# Fitting a helical minibinder to FlgN

The helices of FlgN from Eubacteriales present hydrophobic side chains interspersed with acidic and basic ones. A binder has to cover the nonpolar patches while accommodating charged groups that would otherwise face water. Here a 71-residue minibinder meets that surface with two helices.

The target sequence: MTAEQYVQKLNELSAKKLEGLREIFNLTEKQGTVIVEDNIEELQKNIDAKQLQMDMIDELDQAFEVYFTRLKSLLGVTSLEDVKMADLNGTAQLKQVITSIYNITKQIQEIEGENNNKVRDILNKLSSEIRQVKQGKIVNNGYNIGSKLPQQSFYFDKKK

The starting binder: MDEIEELIEELFELIDELEEAYEEYREYYEFFSDNYEGIQTMSERIFMREQYFDELLKRLLKEYKEEKEEE

Here is the predicted structure of the unmutated complex.
Amino acid sequence: MTAEQYVQKLNELSAKKLEGLREIFNLTEKQGTVIVEDNIEELQKNIDAKQLQMDMIDELDQAFEVYFTRLKSLLGVTSLEDVKMADLNGTAQLKQVITSIYNITKQIQEIEGENNNKVRDILNKLSSEIRQVKQGKIVNNGYNIGSKLPQQSFYFDKKK
Amino acid sequence: MDEIEELIEELFELIDELEEAYEEYREYYEFFSDNYEGIQTMSERIFMREQYFDELLKRLLKEYKEEKEEE
Repeated sequence: MTAEQYVQKLNELSAKKLEGLREIFNLTEKQGTVIVEDNIEELQKNIDAKQLQMDMIDELDQAFEVYFTRLKSLLGVTSLEDVKMADLNGTAQLKQVITSIYNITKQIQEIEGENNNKVRDILNKLSSEIRQVKQGKIVNNGYNIGSKLPQQSFYFDKKK
Repeated sequence: MDEIEELIEELFELIDELEEAYEEYREYYEFFSDNYEGIQTMSERIFMREQYFDELLKRLLKEYKEEKEEE
């Protein structure tokens, strides 16, 4: 493959990644709504759909690294900063797609931040419920209930 | 309930790790915008953590639901 054919392959992989990230953005936005509605089944379906997109993106990222490494080897460089990238056809397009990936990732980050505040609220609620169960077990093991034995003796004496 | 507590603690940690990963990605992109390989590596690190976070959240919700149904 020529250097320009490698750049075209990198563009194709990046464009597919961008499409996957746009779907992840939509699913992440929906996830926030489902968290508020406390609908565990719909949340699980949403997470499963995101997982499929992330699995696809993992494959695209692995392929990107392979083709990028081959391009660097073909050009005899350790970084494309060592080569004037503007001189290869398709590099301006690659930069535009990578910029688009960065911009959609920022949008995902903003939604994710809002969702994670909701997740923190859920985690705190579950942690509190577990703590209350454990405190109930401590009381039942006799430290706070054990005062009943001396108290029962006092009650019998005082009824007179 | 110990397993559920461990999942809760790990999810809190992952939320913080994700916020750090996003900030590192932004700083890297702003400083090294022409380093396409590095930018893509930072993007990959974010979504690997996202994938792990979602898996743990799904596992926590499944285990908590099963625990309540056994009562």

All structures and effects on binding described here are predicted by computation, and none is measured. Each step edits the parent, meaning the best design so far, and is compared with it. Edits always refer to the binder.

## Along binder helix 2

Q: In step 1, what does K62R do?

A: It ranks higher and is carried forward. Binder K62 only grazes target Q44, whereas the arginine rests against target I40. The charge is unchanged, so the benefit may come from arginine's longer reach and broad, flat end. Elsewhere, binder Y25 gains contact with target Q109, and binder K58 leaves target I47.

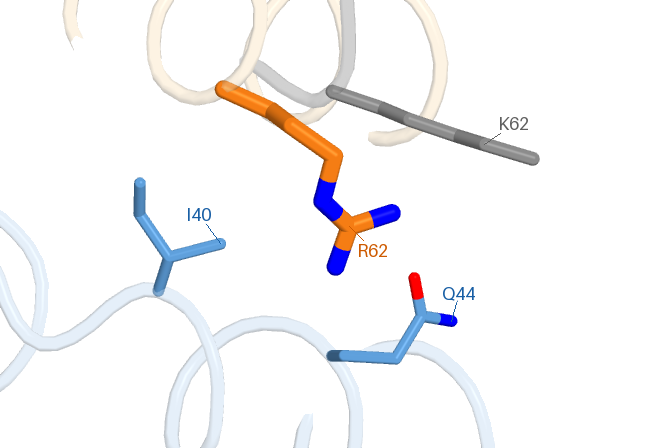
K62R beside target I40 and Q44, with the old side chain gray, the new one orange and target residues blue. In every panel, a dashed line is a polar contact in that particular model; some don't hold up in repeat predictions, and the text doesn't count them.

Q: How does L60Y fare in step 2?

A: It ranks far worse than the parent. Binder L60 lies against target L126, but the tyrosine finds no lasting partner, and the binder shifts on the target. A larger ring with a polar tip probably fits poorly where two leucines meet.

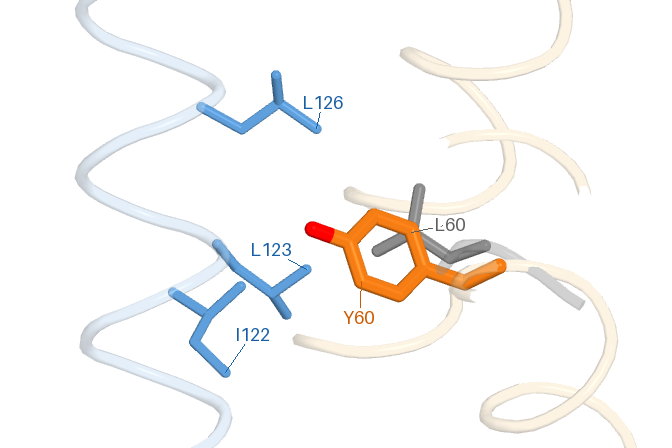
L60Y with target I122, L123 and L126.

Q: What follows from Q40Y in step 3?

A: The edit is predicted to impair binding. Binder Q40 only brushes target K17, D61 and F64. Tyrosine presses against these and target S14, I98 and I101, and adds a backbone hydrogen bond with target K17. The richer contacts do not explain the result, although binder Y25 does lose target Q109.

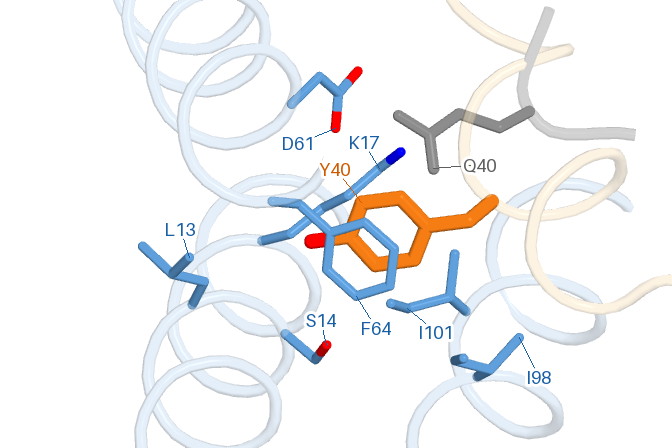
Q40Y among target S14, K17, D61, F64, I98 and I101.

## The nonpolar face of binder helix 1

Q: Step 4 brings I4V+L11I+F12W. What is the effect?

A: The combination ranks lower. Binder V4 meets target I130, while binder I11 and W12 keep their predecessors' partners: target L123 for both, and target R120 for the ring. Farther along, binder I15, Y22 and Y25 lose target V119, E112 and Q109, respectively. The new shapes may disturb how the helix lies, but no single edit can be blamed.

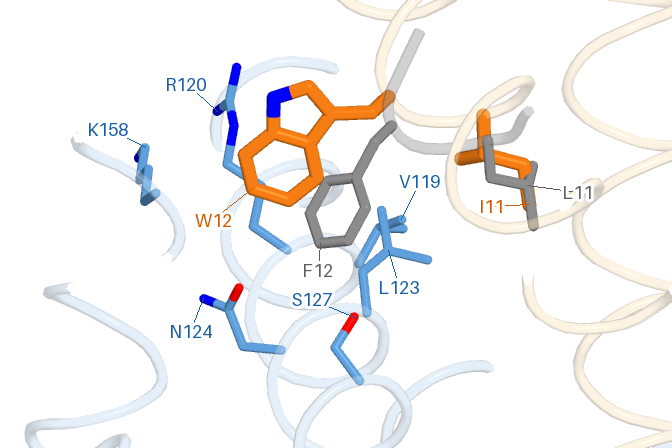
F12W and L11I near target V119, R120, L123 and N124.

## Charged patches facing the two helices

Q: Where does E37F leave the design in step 5?

A: It is predicted to bind more weakly. Binder E37, early in helix 2, touches target F68 and forms a salt bridge with target K72. Phenylalanine gives up both and lies against target E65. Trading a charge pair for a ring beside an acid plausibly accounts for the cost.

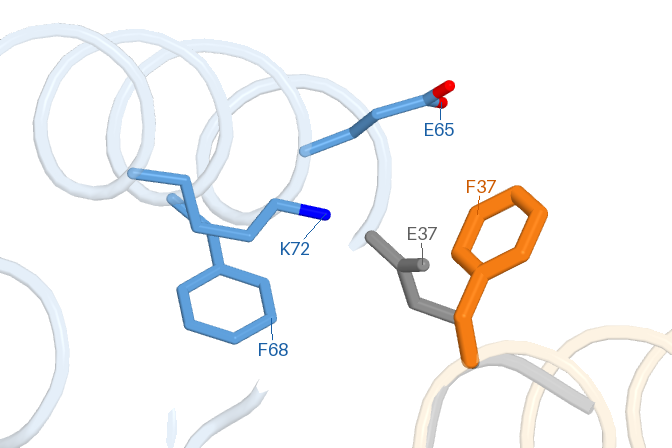
E37F with target E65, F68 and K72.

Q: What happens with Q40K in step 6?

A: The edit is computed to be unfavorable. In place of glutamine's glancing contacts, lysine leans on target D61 and pairs with target E65. However, binder E44 now sits near the like charge of target D58, which also happens with Q40Y. That repulsion may offset the new contacts in both cases.

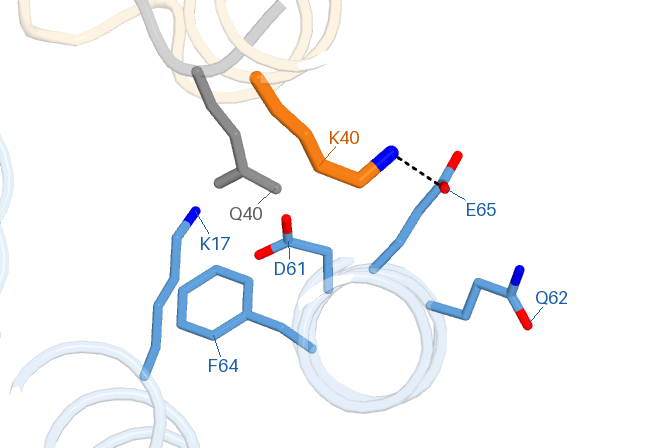
Q40K near target K17, D61, F64 and E65.

Q: How does I39M+E50D+E55D compare with the parent in step 7?

A: It ranks worse. Binder position 39 moves from target Y102 to I98. The shorter acid at binder position 50 leaves target E112 and scarcely reaches target M54, while position 55 still skims target I47. The binder shifts, and its F47 and F53 lose target M54 and V119, respectively. Lost nonpolar contact may matter, but the edits cannot be separated.

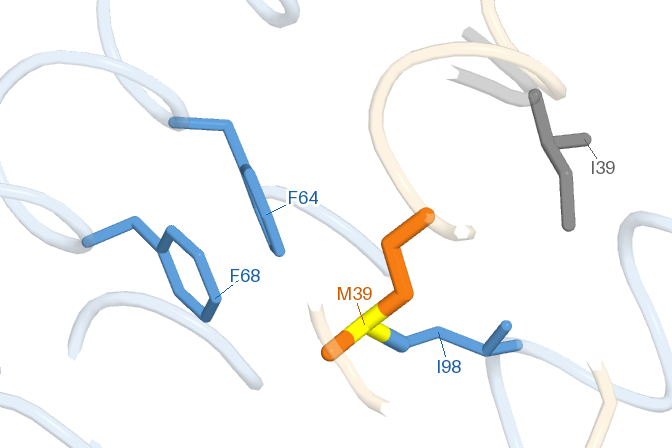
I39M with target F64, F68 and I98, the old binder laid onto the new pose.

Q: What does E50F do in step 8?

A: It ranks far lower. Binder E50 sits against another acid, target E112, and phenylalanine instead contacts target K50 and M54. Removing the repulsion is evidently not enough. A bulky, nonpolar ring may be ill suited to a spot flanked by charged groups.

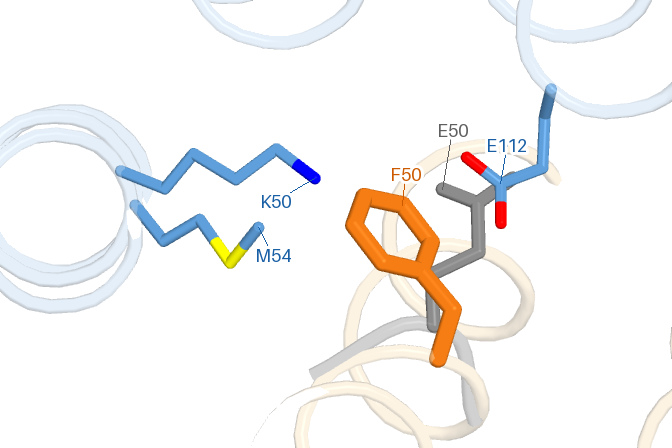
E50F among target K50, M54 and E112.

Q: Step 9 combines E50K+Y64F+K65M. How does it fare?

A: The set is predicted to impair binding. The new lysine forms a salt bridge with target E112 but also approaches the positive target K50. Binder F64 keeps target L126 and adds target F154, yet lacks the hydroxyl that bonds to target E129. Binder M65 stays on target I40. The binder also repositions and its E19 loses target R120, so several causes are possible.

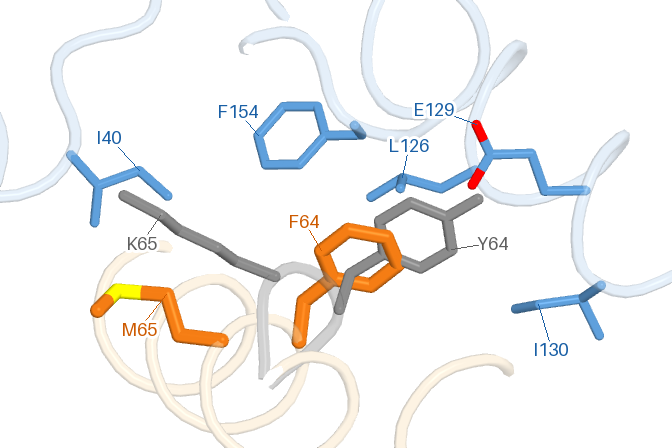
Y64F and K65M with target I40, L126, E129 and F154.

Q: What comes of E19Q in step 10?

A: The design is predicted to bind more weakly. Binder E19, on helix 1, forms a salt bridge with target R120, whereas glutamine makes only faint contact with target Q109. The two side chains are similar in size, which points to the lost charge pair as the cost in this parent.

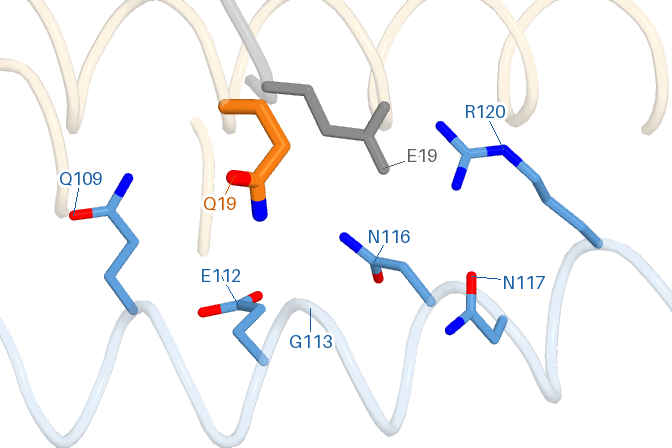
E19Q near target Q109, N116 and R120.

Q: What is the result of D16E+E44K+E50Q in step 11?

A: It ranks better and becomes the parent, with K62R retained. Binder E16 preserves the salt bridge to target R120. Binder position 44 exchanges repulsion from target D61 for a salt bridge with target D58. Binder Q50 stays against target E112 without a like charge and hydrogen-bonds to target N116, as binder Y22 now does too. Relief of acid-to-acid repulsion is a reasonable explanation, though no edit is tested alone.

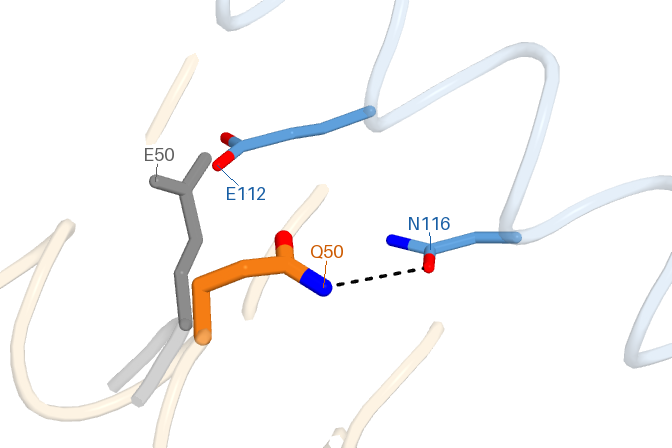
E50Q beside target E112 and N116.

## Helix 1 aromatics and the patch around target I47

Q: How does Y25I fare in step 12?

A: It ranks lower than the new parent. Binder Y25 spans target Y102, T105 and Q109, and isoleucine retains only Q109. Other helix 1 contacts with target N116 and R120 also lapse. A short, branched side chain seems unable to cover the stretch of target helix that a ring does.

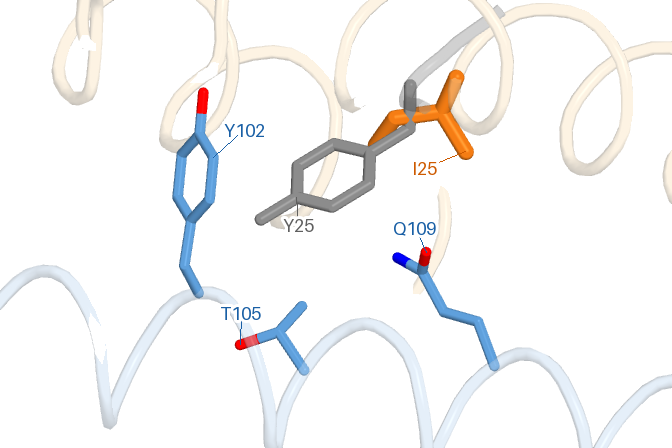
Y25I with target Y102, T105 and Q109.

Q: What does E55D do by itself in step 13?

A: The ranking is about the same, and the parent stays. Binder E55 touches target I47 close to the acidic target D48. Aspartate withdraws from that charge but hardly reaches I47, so the effects may cancel. This hints that the other edits matter more in step 7, although the parent there differs.

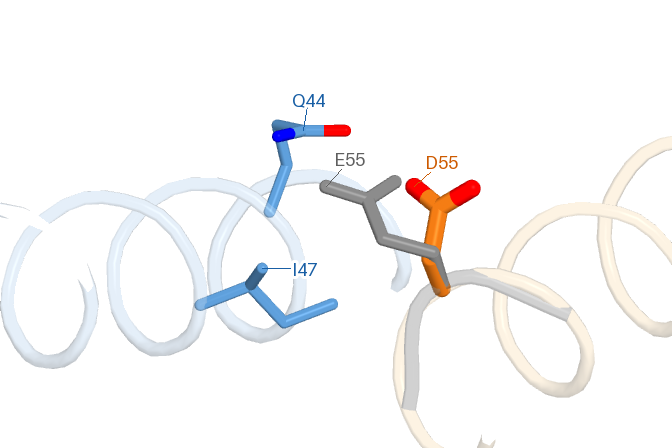
E55D near target Q44 and I47.

Q: What is the effect of F12L in step 14?

A: Predicted binding is essentially unchanged, and the edit is not kept. Leucine holds the phenylalanine's contacts with target R120 and L123 while giving up target N124. A medium-sized hydrophobic side chain appears sufficient here.

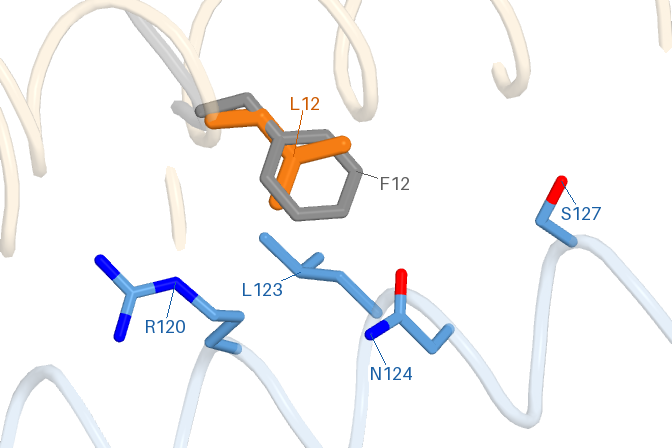
F12L with target R120, L123 and N124.

Q: Step 15 makes E55Q. What happens?

A: It ranks about level with the parent, which is retained. Glutamine keeps the contact with target I47 and removes the like charge near target D48. Together with E55D, this suggests that the repulsion here costs little.

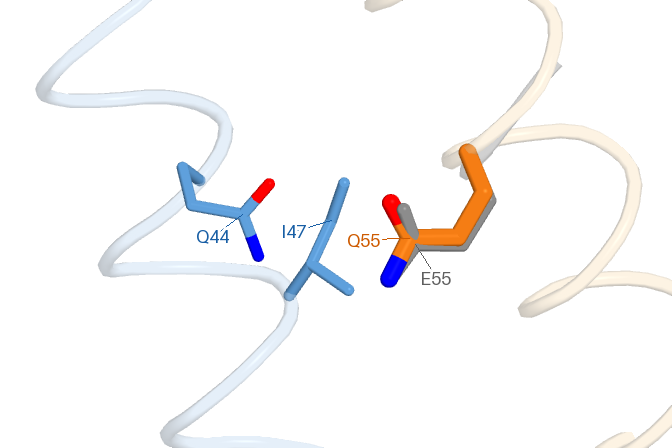
E55Q beside target Q44 and I47.

## The binder loop and its flanking helices

Q: How does I15R+Y25F+D34L compare in step 16?

A: It ranks about the same and is not carried forward. Binder R15 keeps target N116 and R120 and hydrogen-bonds to target N117, but it brings positive charge near R120, which loses its salt bridge to binder E16. Binder F25 holds target T105 and Q109 without Y102. In the loop, binder L34 makes fuller contact with target E81. Gains and losses may balance.

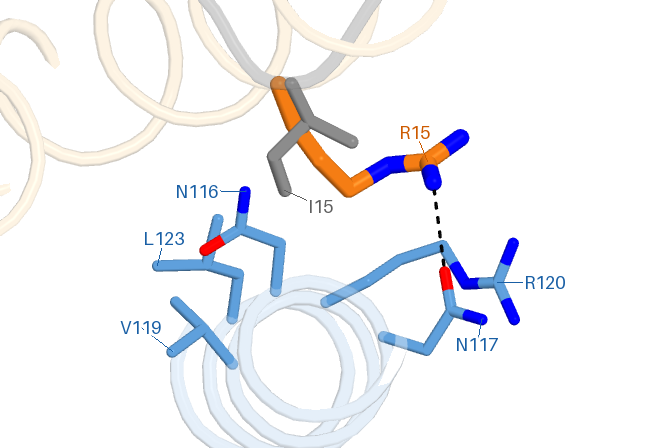
I15R among target N116, N117 and R120.

Q: What follows from E5D+Y36M+I46Y in step 17?

A: The combination is computed to be unfavorable. Binder D5 still pairs with target K134 but loses target I130. Binder M36 keeps target I98 and trades target F68 for M85, L94 and K95. Binder Y46 covers target T105 and Q109, where isoleucine only grazes Q109. The binder shifts and its Y25 loses target Q109, possibly through crowding by the new ring, though that edit is not isolated.

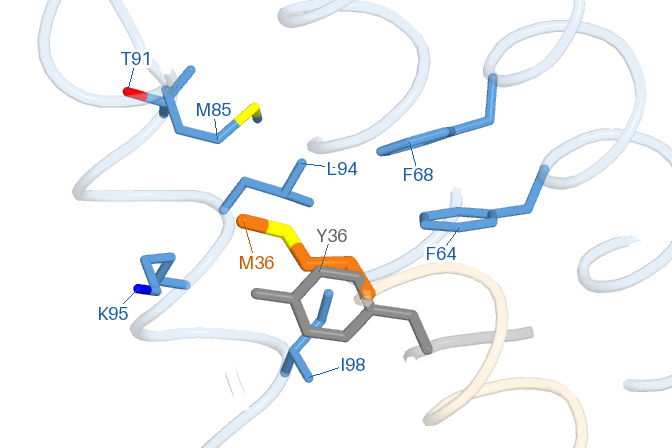
Y36M with target F68, M85, L94, K95 and I98.

Q: Where does E19D+E37L+Q51M leave the design in step 18?

A: Its rank hardly changes, so the parent stands. Binder E19 has no stable partner in this parent, and aspartate forms a salt bridge with target R120. Binder L37 loses both attraction to target K72 and repulsion from target E65, settling against target F64, E65 and F68. Binder M51 touches target I47, K50 and Q51 but gives up glutamine's hydrogen bonds. These exchanges may offset one another.

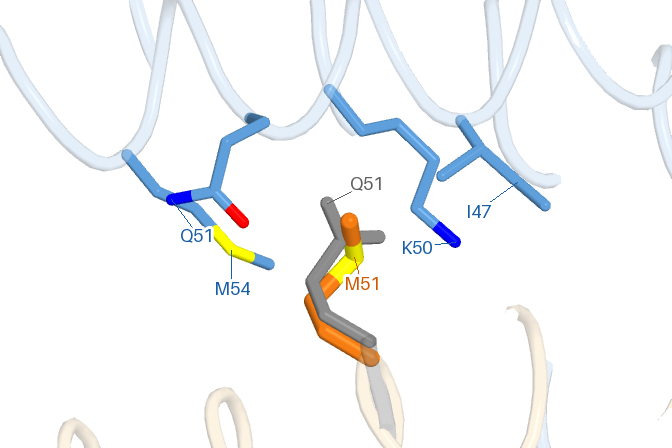
Binder Q51M near target I47, K50, Q51 and M54.

## The interface as a whole

The best design carries D16E+E44K+E50Q+K62R. It ranks higher than the start, and its interface is predicted with confidence.

Its sequence: MDEIEELIEELFELIEELEEAYEEYREYYEFFSDNYEGIQTMSKRIFMRQQYFDELLKRLLREYKEEKEEE

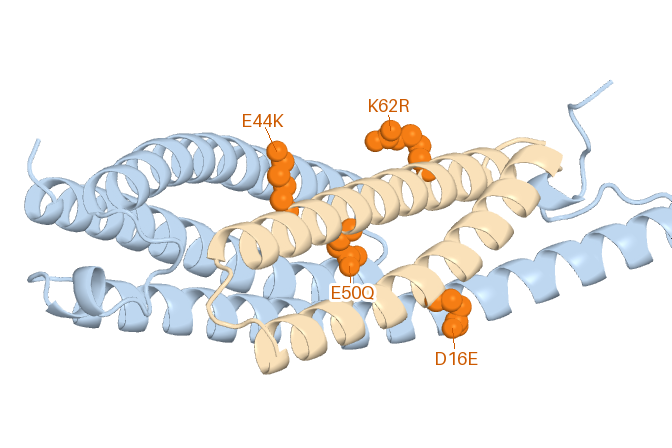
The whole complex, with the target pale blue, the binder pale orange and side chains that differ from the start as orange spheres.

The predictions favor nonpolar contact from binder I8, L11, F12 and L60 to the patch around target L123 and L126, supported by binder F47, F53 and L57 along helix 2. Leucine suits binder position 60 and suffices at 12. Position 25 appears to prefer an aromatic ring over target T105 and Q109, and position 62 does better with arginine against target I40.

Among polar contacts, the favored combination is an acid at binder position 16 facing target R120, lysine at 44 facing target D58, and a neutral amide at 50 beside target E112 and N116. Binder position 55 tolerates either acid or glutamine.

The predictions argue most strongly against tyrosine at binder position 60 and phenylalanine at 50. They also disfavor tyrosine or lysine at 40, phenylalanine at 37, isoleucine at 25, and glutamine at 19 where it removes a salt bridge.